The site on this LuxR-family regulatory protein from Actinomycetes poses a mixed chemical problem. Its helices present arginines and glutamates among leucines, while its loops expose backbone, so a binder has to satisfy both charges and supply hydrogen bonds while covering scattered nonpolar surface.

Target: MLTTRELRIAELAARGLSNQEIGERLGLPSRTVGACLYRIFSRLGVTARAQLGEALKEHVAPAPAACVV

Starting antibody Fv: VH: EVQLVESGGGLVQPGRSLRLSCAASGFTFSDYTMHWVRQAPGKGLEWVSGISRSGRYTGYADSVKGRFTISRDNAKNSLYLQMNSLRAEDTALYYCAKAYYDARLAISYLDVWGQGTMVTVSS VL: DIQMTQSPSSVSASVGDRVTITCRATQGIDDALAWYQQKPGKAPKLLIYAASNLQSGVPSRFSGSGSGTDFTLTISSLQPEDFATYYCQQNWYDPYTFGGGTKVEIK

A model of the two together, with the target as the first chain:
Amino acid sequence: MLTTRELRIAELAARGLSNQEIGERLGLPSRTVGACLYRIFSRLGVTARAQLGEALKEHVAPAPAACVV
Amino acid sequence: EVQLVESGGGLVQPGRSLRLSCAASGFTFSDYTMHWVRQAPGKGLEWVSGISRSGRYTGYADSVKGRFTISRDNAKNSLYLQMNSLRAEDTALYYCAKAYYDARLAISYLDVWGQGTMVTVSS
Amino acid sequence: DIQMTQSPSSVSASVGDRVTITCRATQGIDDALAWYQQKPGKAPKLLIYAASNLQSGVPSRFSGSGSGTDFTLTISSLQPEDFATYYCQQNWYDPYTFGGGTKVEIK
């Protein structure tokens, strides 16, 4: 399961933001974002950013503001 | 009304197993991640395990990894905790909890808790 | 694992007092902190999420503040029903961890 940190990074990556853009939004170096995404990919069992959207549906309840669920 | 009702606790000897159940009602069970949190007598809260909406992804505290297995049956609105190789330090009141995801803040928190079921591990 | 340190471990207070409880994380957890209230023999109840957001149905005398490592729960005017134990929890890092609790008691 993803933590809040991992969910925030993964959601931005799933929207197509680069590591640098994610880092600018979250106050993290882009190298740190890259390391986090590598671990997120391992935890979710995915190999590409295109797979993040489906995997994220497992962690996000449907709500009025929910993106993909 | 959202309700969570735990069951399956009891007194067991070290090394034995128990299976806890949590019956959910009043919400669409398959829409939410679910968690187990425990509280040793007179002590604080400890997160034990969590499970994603379909059960595909799970998480465990280090103290229970390899011994405990979280699962869910969305057709039965039920959450489970299989506890193997029980130790005295597993003695606690075990709560079932529902997570709510706030999409605006991209954060989850435990918004509804059950009453707990007591597990006592003693010789 | 991130340790969450609450202080004080207990406080004696009178109805009407302002009560402040602190929670400190060993590493920065951004705003990923919740506060729970637990009365004896009862399940915990969510009060505050994302450091400062009041859960629906929670009285406005409760407020939360902080970001990073230092967080505060404040009860502006203590009521008889507020005598309980309060726990902070982080979910920024795996595993999720709770503070040790702060017991608020009648003076």

Numbering runs sequentially along each chain. Binder residues are marked heavy or light, and unmarked residues belong to the target. All structures and binding effects here are computed, not measured.

Step 1 mutates T to F at heavy position 33 and A to T at heavy position 106, and the variant is predicted to bind much worse. In the parent sequence, heavy T33 rests against M1 and H59, and the heavy A106 backbone hydrogen-bonds to R8. The variant cannot be placed reliably, so crowding by the ring is only a guess.

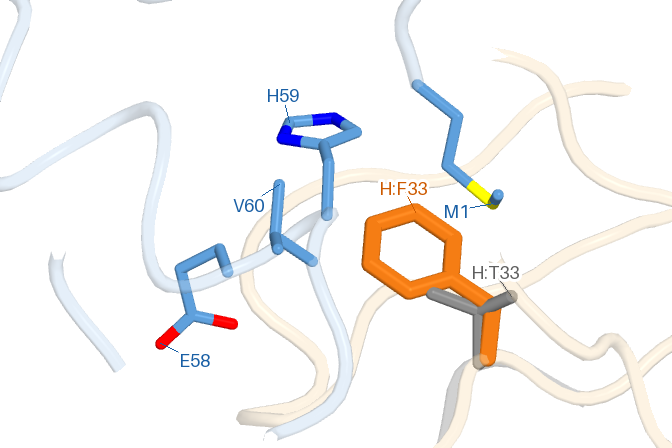
T to F at heavy 33 on the parent pose near M1 and H59, with the old side chain gray, the new one orange and target residues blue. In every panel, a dashed line is a polar contact in that particular model; the description keeps to bonds found in a majority of the models.

Step 2 pairs Y to V at heavy position 101 with Y to Q at light position 93. The predicted effect is strongly negative. Heavy Y101 hydrogen-bonds to E11 and touches V60, while light Y93 lies against R5. No dependable pose emerges, but removing both rings plausibly costs packing.

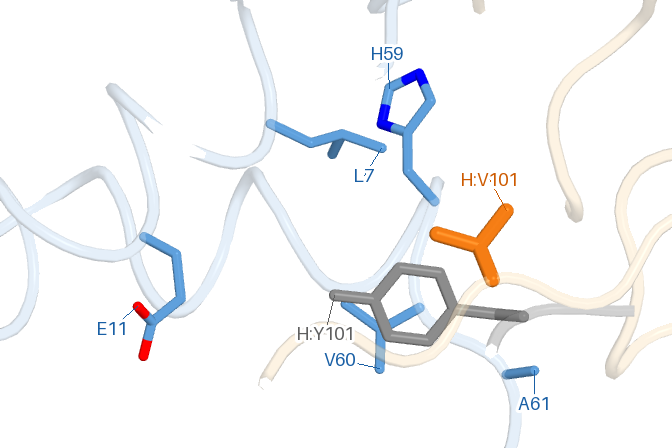
Y to V at heavy 101, near L7, E11 and V60.

Step 3, S to L at heavy position 52 plus Y to T at light position 93, is expected to give a much weaker binder. Leucine cannot replace the hydrogen bond from heavy S52 to E58, and the ring against R5 goes too. Either could matter, since the pose is unresolved.

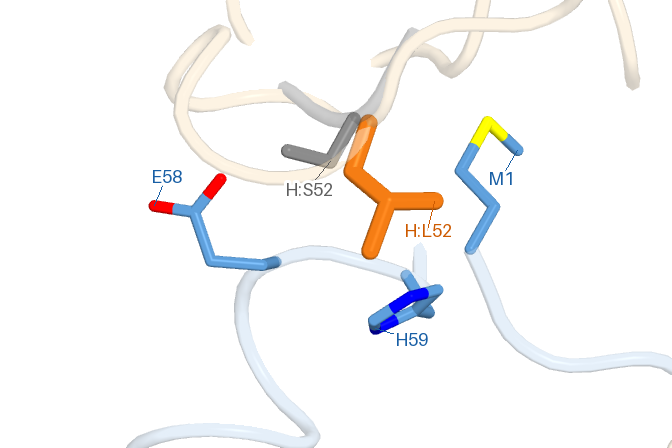
S to L at heavy 52 on the parent pose, near E58 and H59.

In step 4, S to T at heavy position 108 and N to G at light position 91 have a large negative predicted effect. Heavy S108 only grazes T4, but light N91 bonds to it through backbone and side chain. Glycine may loosen that grip, though there is no trustworthy structure to check.

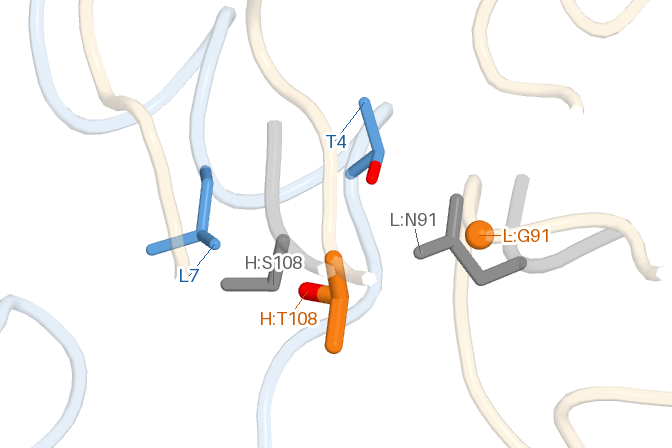
N to G at light 91 and S to T at heavy 108 on the parent pose, near T4 and L7.

Step 5 combines S to N at heavy position 54 with Y to F at heavy position 101, and is predicted to bind far worse. The original hydroxyls bond to E58 and E11, respectively. Their loss is a possible cause, but the variant's placement is uncertain.

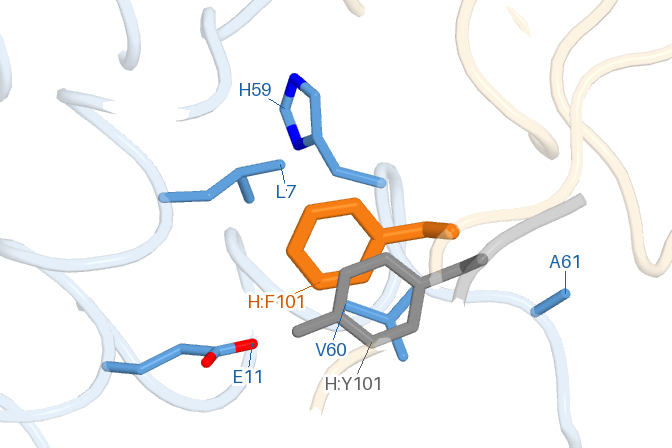
Y to F at heavy 101 on the parent pose, near E11 and V60.

Step 6 makes three mutations: R to L at heavy position 56, I to V at heavy position 107 and D to E at light position 31. A much weaker binder is expected. The original residues contact E58, contact T4 and form a salt bridge with R8, respectively. Without a credible pose, the cause stays open.

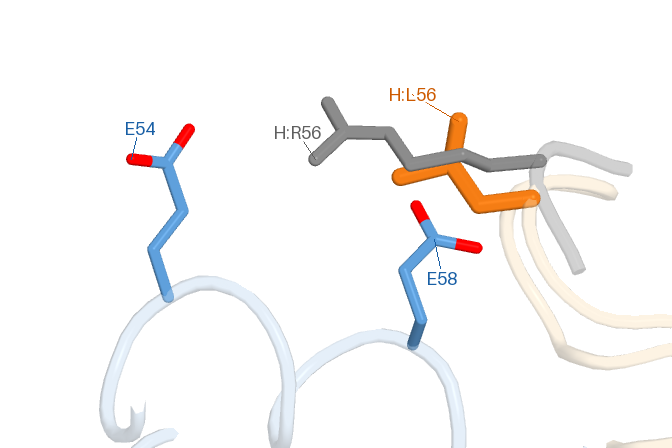
R to L at heavy 56 on the parent pose, near E54 and E58.

For step 7, I to L at heavy position 107 with W to F at light position 92, the predicted effect is negative. The leucine keeps T4 and adds R8, while the phenylalanine keeps its contacts with T3, T4 and R5 but loses R8. Perhaps leucine covers that arginine less well than the broad indole does.

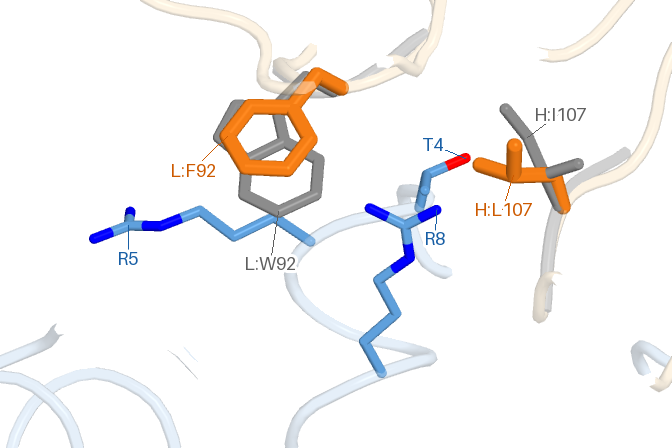
W to F at light 92 and I to L at heavy 107, near T4, R5 and R8.

Step 8 introduces Y to D at heavy position 57 and P to Q at light position 95. The variant is predicted to bind better and becomes the parent sequence. The tyrosine lies across M1, L44, E58 and H59 and bonds to the L44 backbone. Aspartate keeps H59, bonds to the M1 backbone and forms a salt bridge with R43. That charge pairing may outweigh the lost packing and a new close approach between light D94 and the like-charged E6. Light 95 makes no steady contact either way, but replacing proline could reshape its loop.

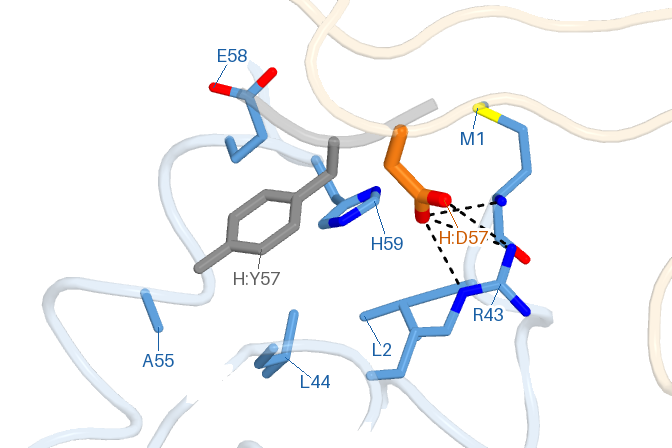
Y to D at heavy 57, near M1, R43, L44 and H59.

Step 9 changes S to R at heavy position 54 and N to S at light position 91. The predicted effect is positive, and both carry forward. Heavy 54 trades its hydroxyl bond to E58 for packing and keeps its backbone bond, while the heavy G55 and R56 backbones now join in. A turn of backbone amides is a classic way to hold a carboxylate. Light S91 retains the bonds to T4 and adds another through its backbone, so either mutation could be responsible.

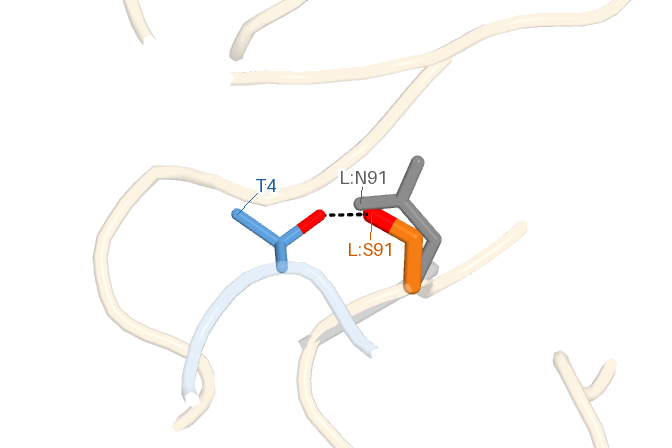
N to S at light 91, beside T4.

With Y to S at heavy position 32 and G to E at heavy position 59, step 10 is predicted to bind much worse. Heavy 32 loses a faint touch on A61, and the glutamate presses against M1 and pairs with R43. However, heavy T58 and light Y96 lose their hydrogen bonds to the M1 and L2 backbone. The added side chain may unseat the target's N-terminus, at a cost the salt bridge cannot repay.

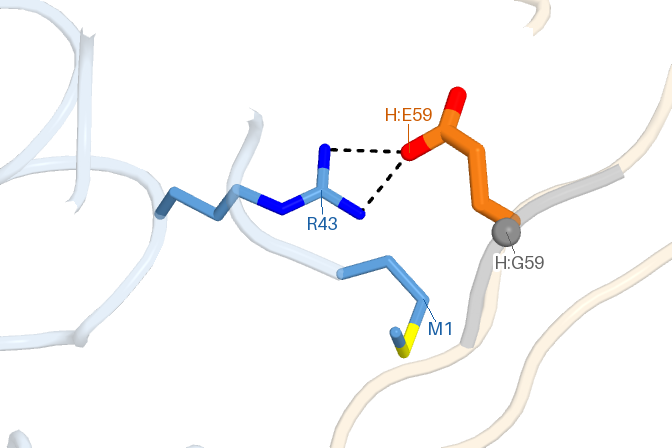
G to E at heavy 59, near M1 and R43.

Step 11 brings A to S at heavy position 103, A to I at heavy position 106 and D to P at light position 30. Predicted binding is about unchanged, so the parent sequence stays. Where heavy A106 touches only R8, isoleucine spans L7, R8, E11, L12 and R15, and the heavy S103 backbone reaches R15. These gains may be offset by losing the light D30 salt bridge to R8 and the heavy Y101 bond to E11.

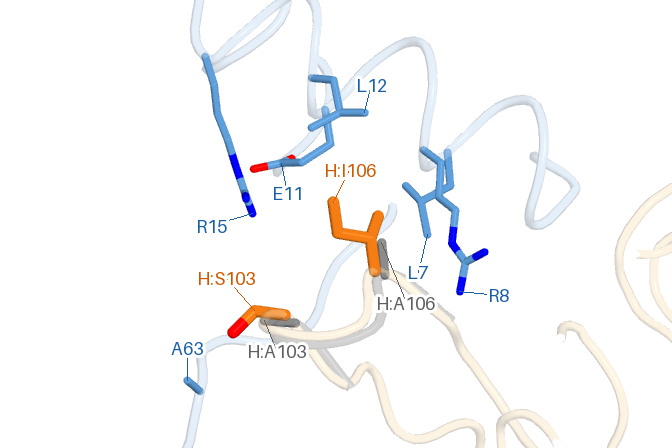
A to I at heavy 106 and A to S at heavy 103, near R8, L12 and R15.

Step 12, D to Y at heavy position 57 with A to F at heavy position 106, is expected to yield a weaker binder. Tyrosine regains L44 but gives up the M1 bond and the R43 salt bridge, which passes to light D94. Heavy G55 also lets go of E58. The phenylalanine extends from R8 to E11 and R15, apparently without compensating.

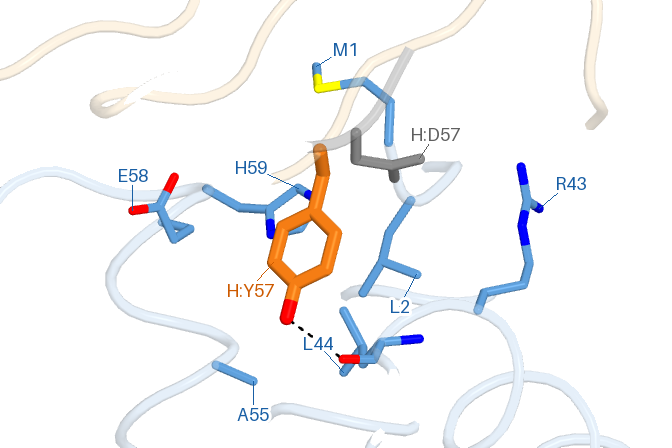
D to Y at heavy 57, near M1, R43, L44 and E58.

Step 13 mutates I to L at heavy position 51, Y to F at heavy position 101 and S to D at heavy position 108. The predicted effect is sharply negative. Heavy 51 still just brushes M1, and heavy F101 keeps L7 and V60 but cannot bond to E11. Heavy D108 skims T4 with no charged partner on the target, so desolvating it may add a penalty.

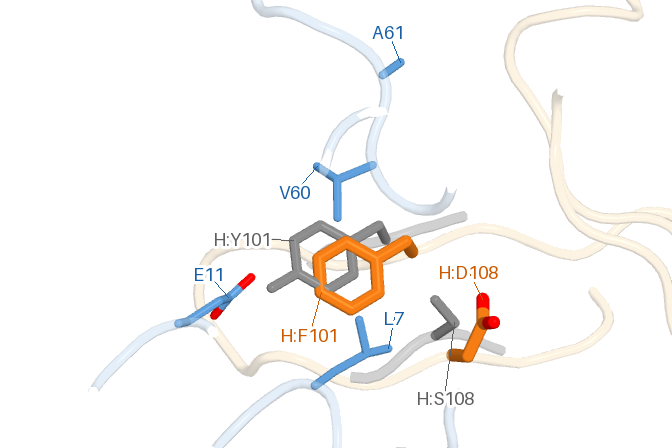
Y to F at heavy 101 and S to D at heavy 108, near L7, E11 and V60.

In step 14, L to K at heavy position 105 and D to T at light position 31 give a variant predicted to bind worse. R8 loses both the backbone hydrogen bond from heavy 105 and the salt bridge from light 31. Removing an acid and adding a base probably suits this arginine poorly.

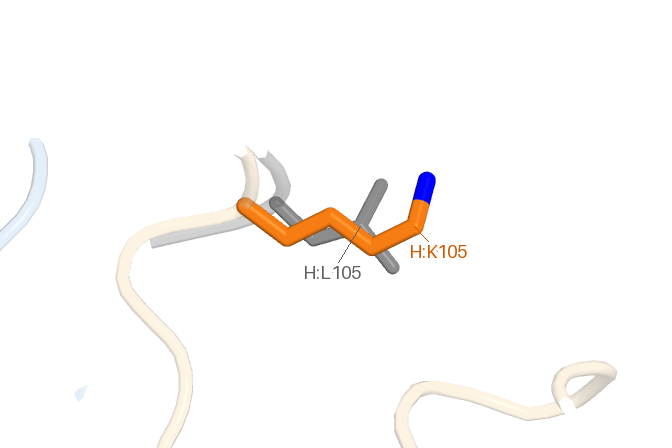
L to K at heavy 105, with no target residue close enough to draw.

Step 15 combines A to I at heavy position 106, Y to R at heavy position 109 and D to P at light position 30. This is expected to be a stronger binder and becomes the parent sequence. Isoleucine again spreads along the helix from L7 to R15, where leucines and the stems of charged side chains offer nonpolar surface. The heavy A103 backbone bonds to R15, and light Q95 takes over at M1 and L2 from heavy T58 and light Y96. The light D30 salt bridge and the heavy Y101 bond to E11 are again lost.

These contacts closely match step 11, and heavy 109 has no steady target contact before or after, so they do not explain the different outcome. It traces to gaining heavy R109, keeping heavy A103, or both.

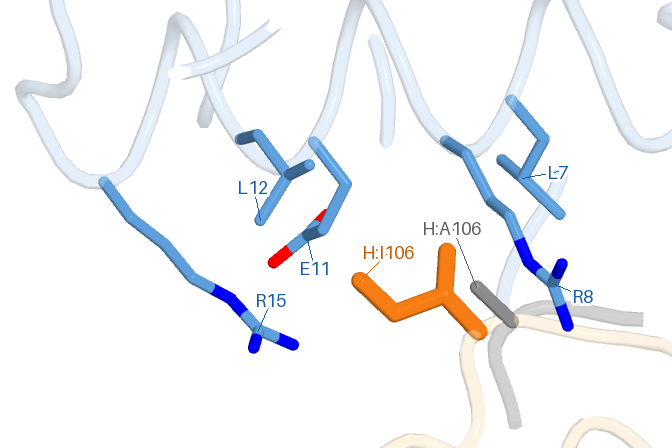
A to I at heavy 106, near L7, R8, E11, L12 and R15.

Step 16 tries I to T at heavy position 106 and Y to S at light position 93, with a negative predicted effect. Threonine holds L7 and R8 but loses E11, L12 and R15, suggesting that it is too small or polar here. Light 93 loses a slight touch on R5, and light Q95 releases M1 and L2.

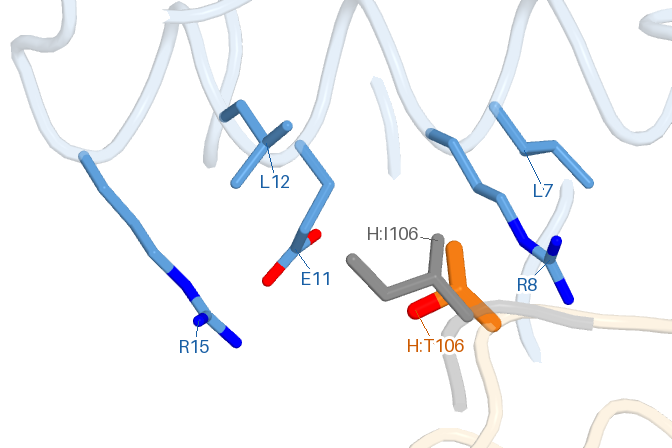
I to T at heavy 106, near L7, R8 and L12.

Step 17, S to K at heavy position 52 and I to Y at heavy position 106, is predicted to bind far worse. It replaces a small hydrogen-bond partner of E58 and the branched residue lying on the helix. Both replacements may be too bulky, but no reliable pose is available to confirm that.

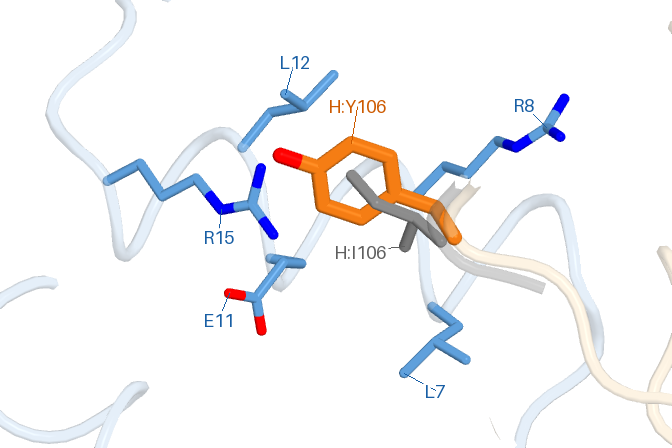
I to Y at heavy 106 on the parent pose, near R8, E11 and R15.

The best design carries the mutations from steps 8, 9 and 15. Its interface is confidently modelled, and it is predicted to bind far better than the start.

Final sequence: VH: EVQLVESGGGLVQPGRSLRLSCAASGFTFSDYTMHWVRQAPGKGLEWVSGISRRGRDTGYADSVKGRFTISRDNAKNSLYLQMNSLRAEDTALYYCAKAYYDARLIISRLDVWGQGTMVTVSS VL: DIQMTQSPSSVSASVGDRVTITCRATQGIPDALAWYQQKPGKAPKLLIYAASNLQSGVPSRFSGSGSGTDFTLTISSLQPEDFATYYCQQSWYDQYTFGGGTKVEIK

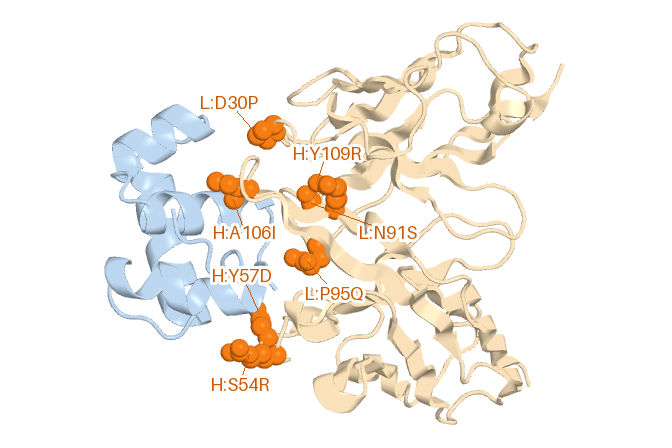
The final complex, with the target pale blue, the binder pale orange and the mutated side chains as orange spheres.

For this target, the predictions favor a binder that holds several patches at once. Around E58, they favor a small hydroxyl at heavy 52 and backbone hydrogen bonds from heavy 53 to 56. Near M1 and H59, they favor threonine at heavy 33 and aspartate at heavy 57, although the latter's R43 salt bridge is absent from the final model. The stretch from L2 to R5 is held by polar light S91 and Q95, the broad ring of light W92 and aliphatic heavy I107. Along the helix, the preferred combination is tyrosine at heavy 101, isoleucine at heavy 106 and aspartate at light 31 facing R8.

The predictions disfavor bulk at heavy 33, 52 and 59, glycine at light 91, an unpaired acid at heavy 108 and more positive charge beside R8. Every step changes several residues, so each of these preferences is an inference from combinations.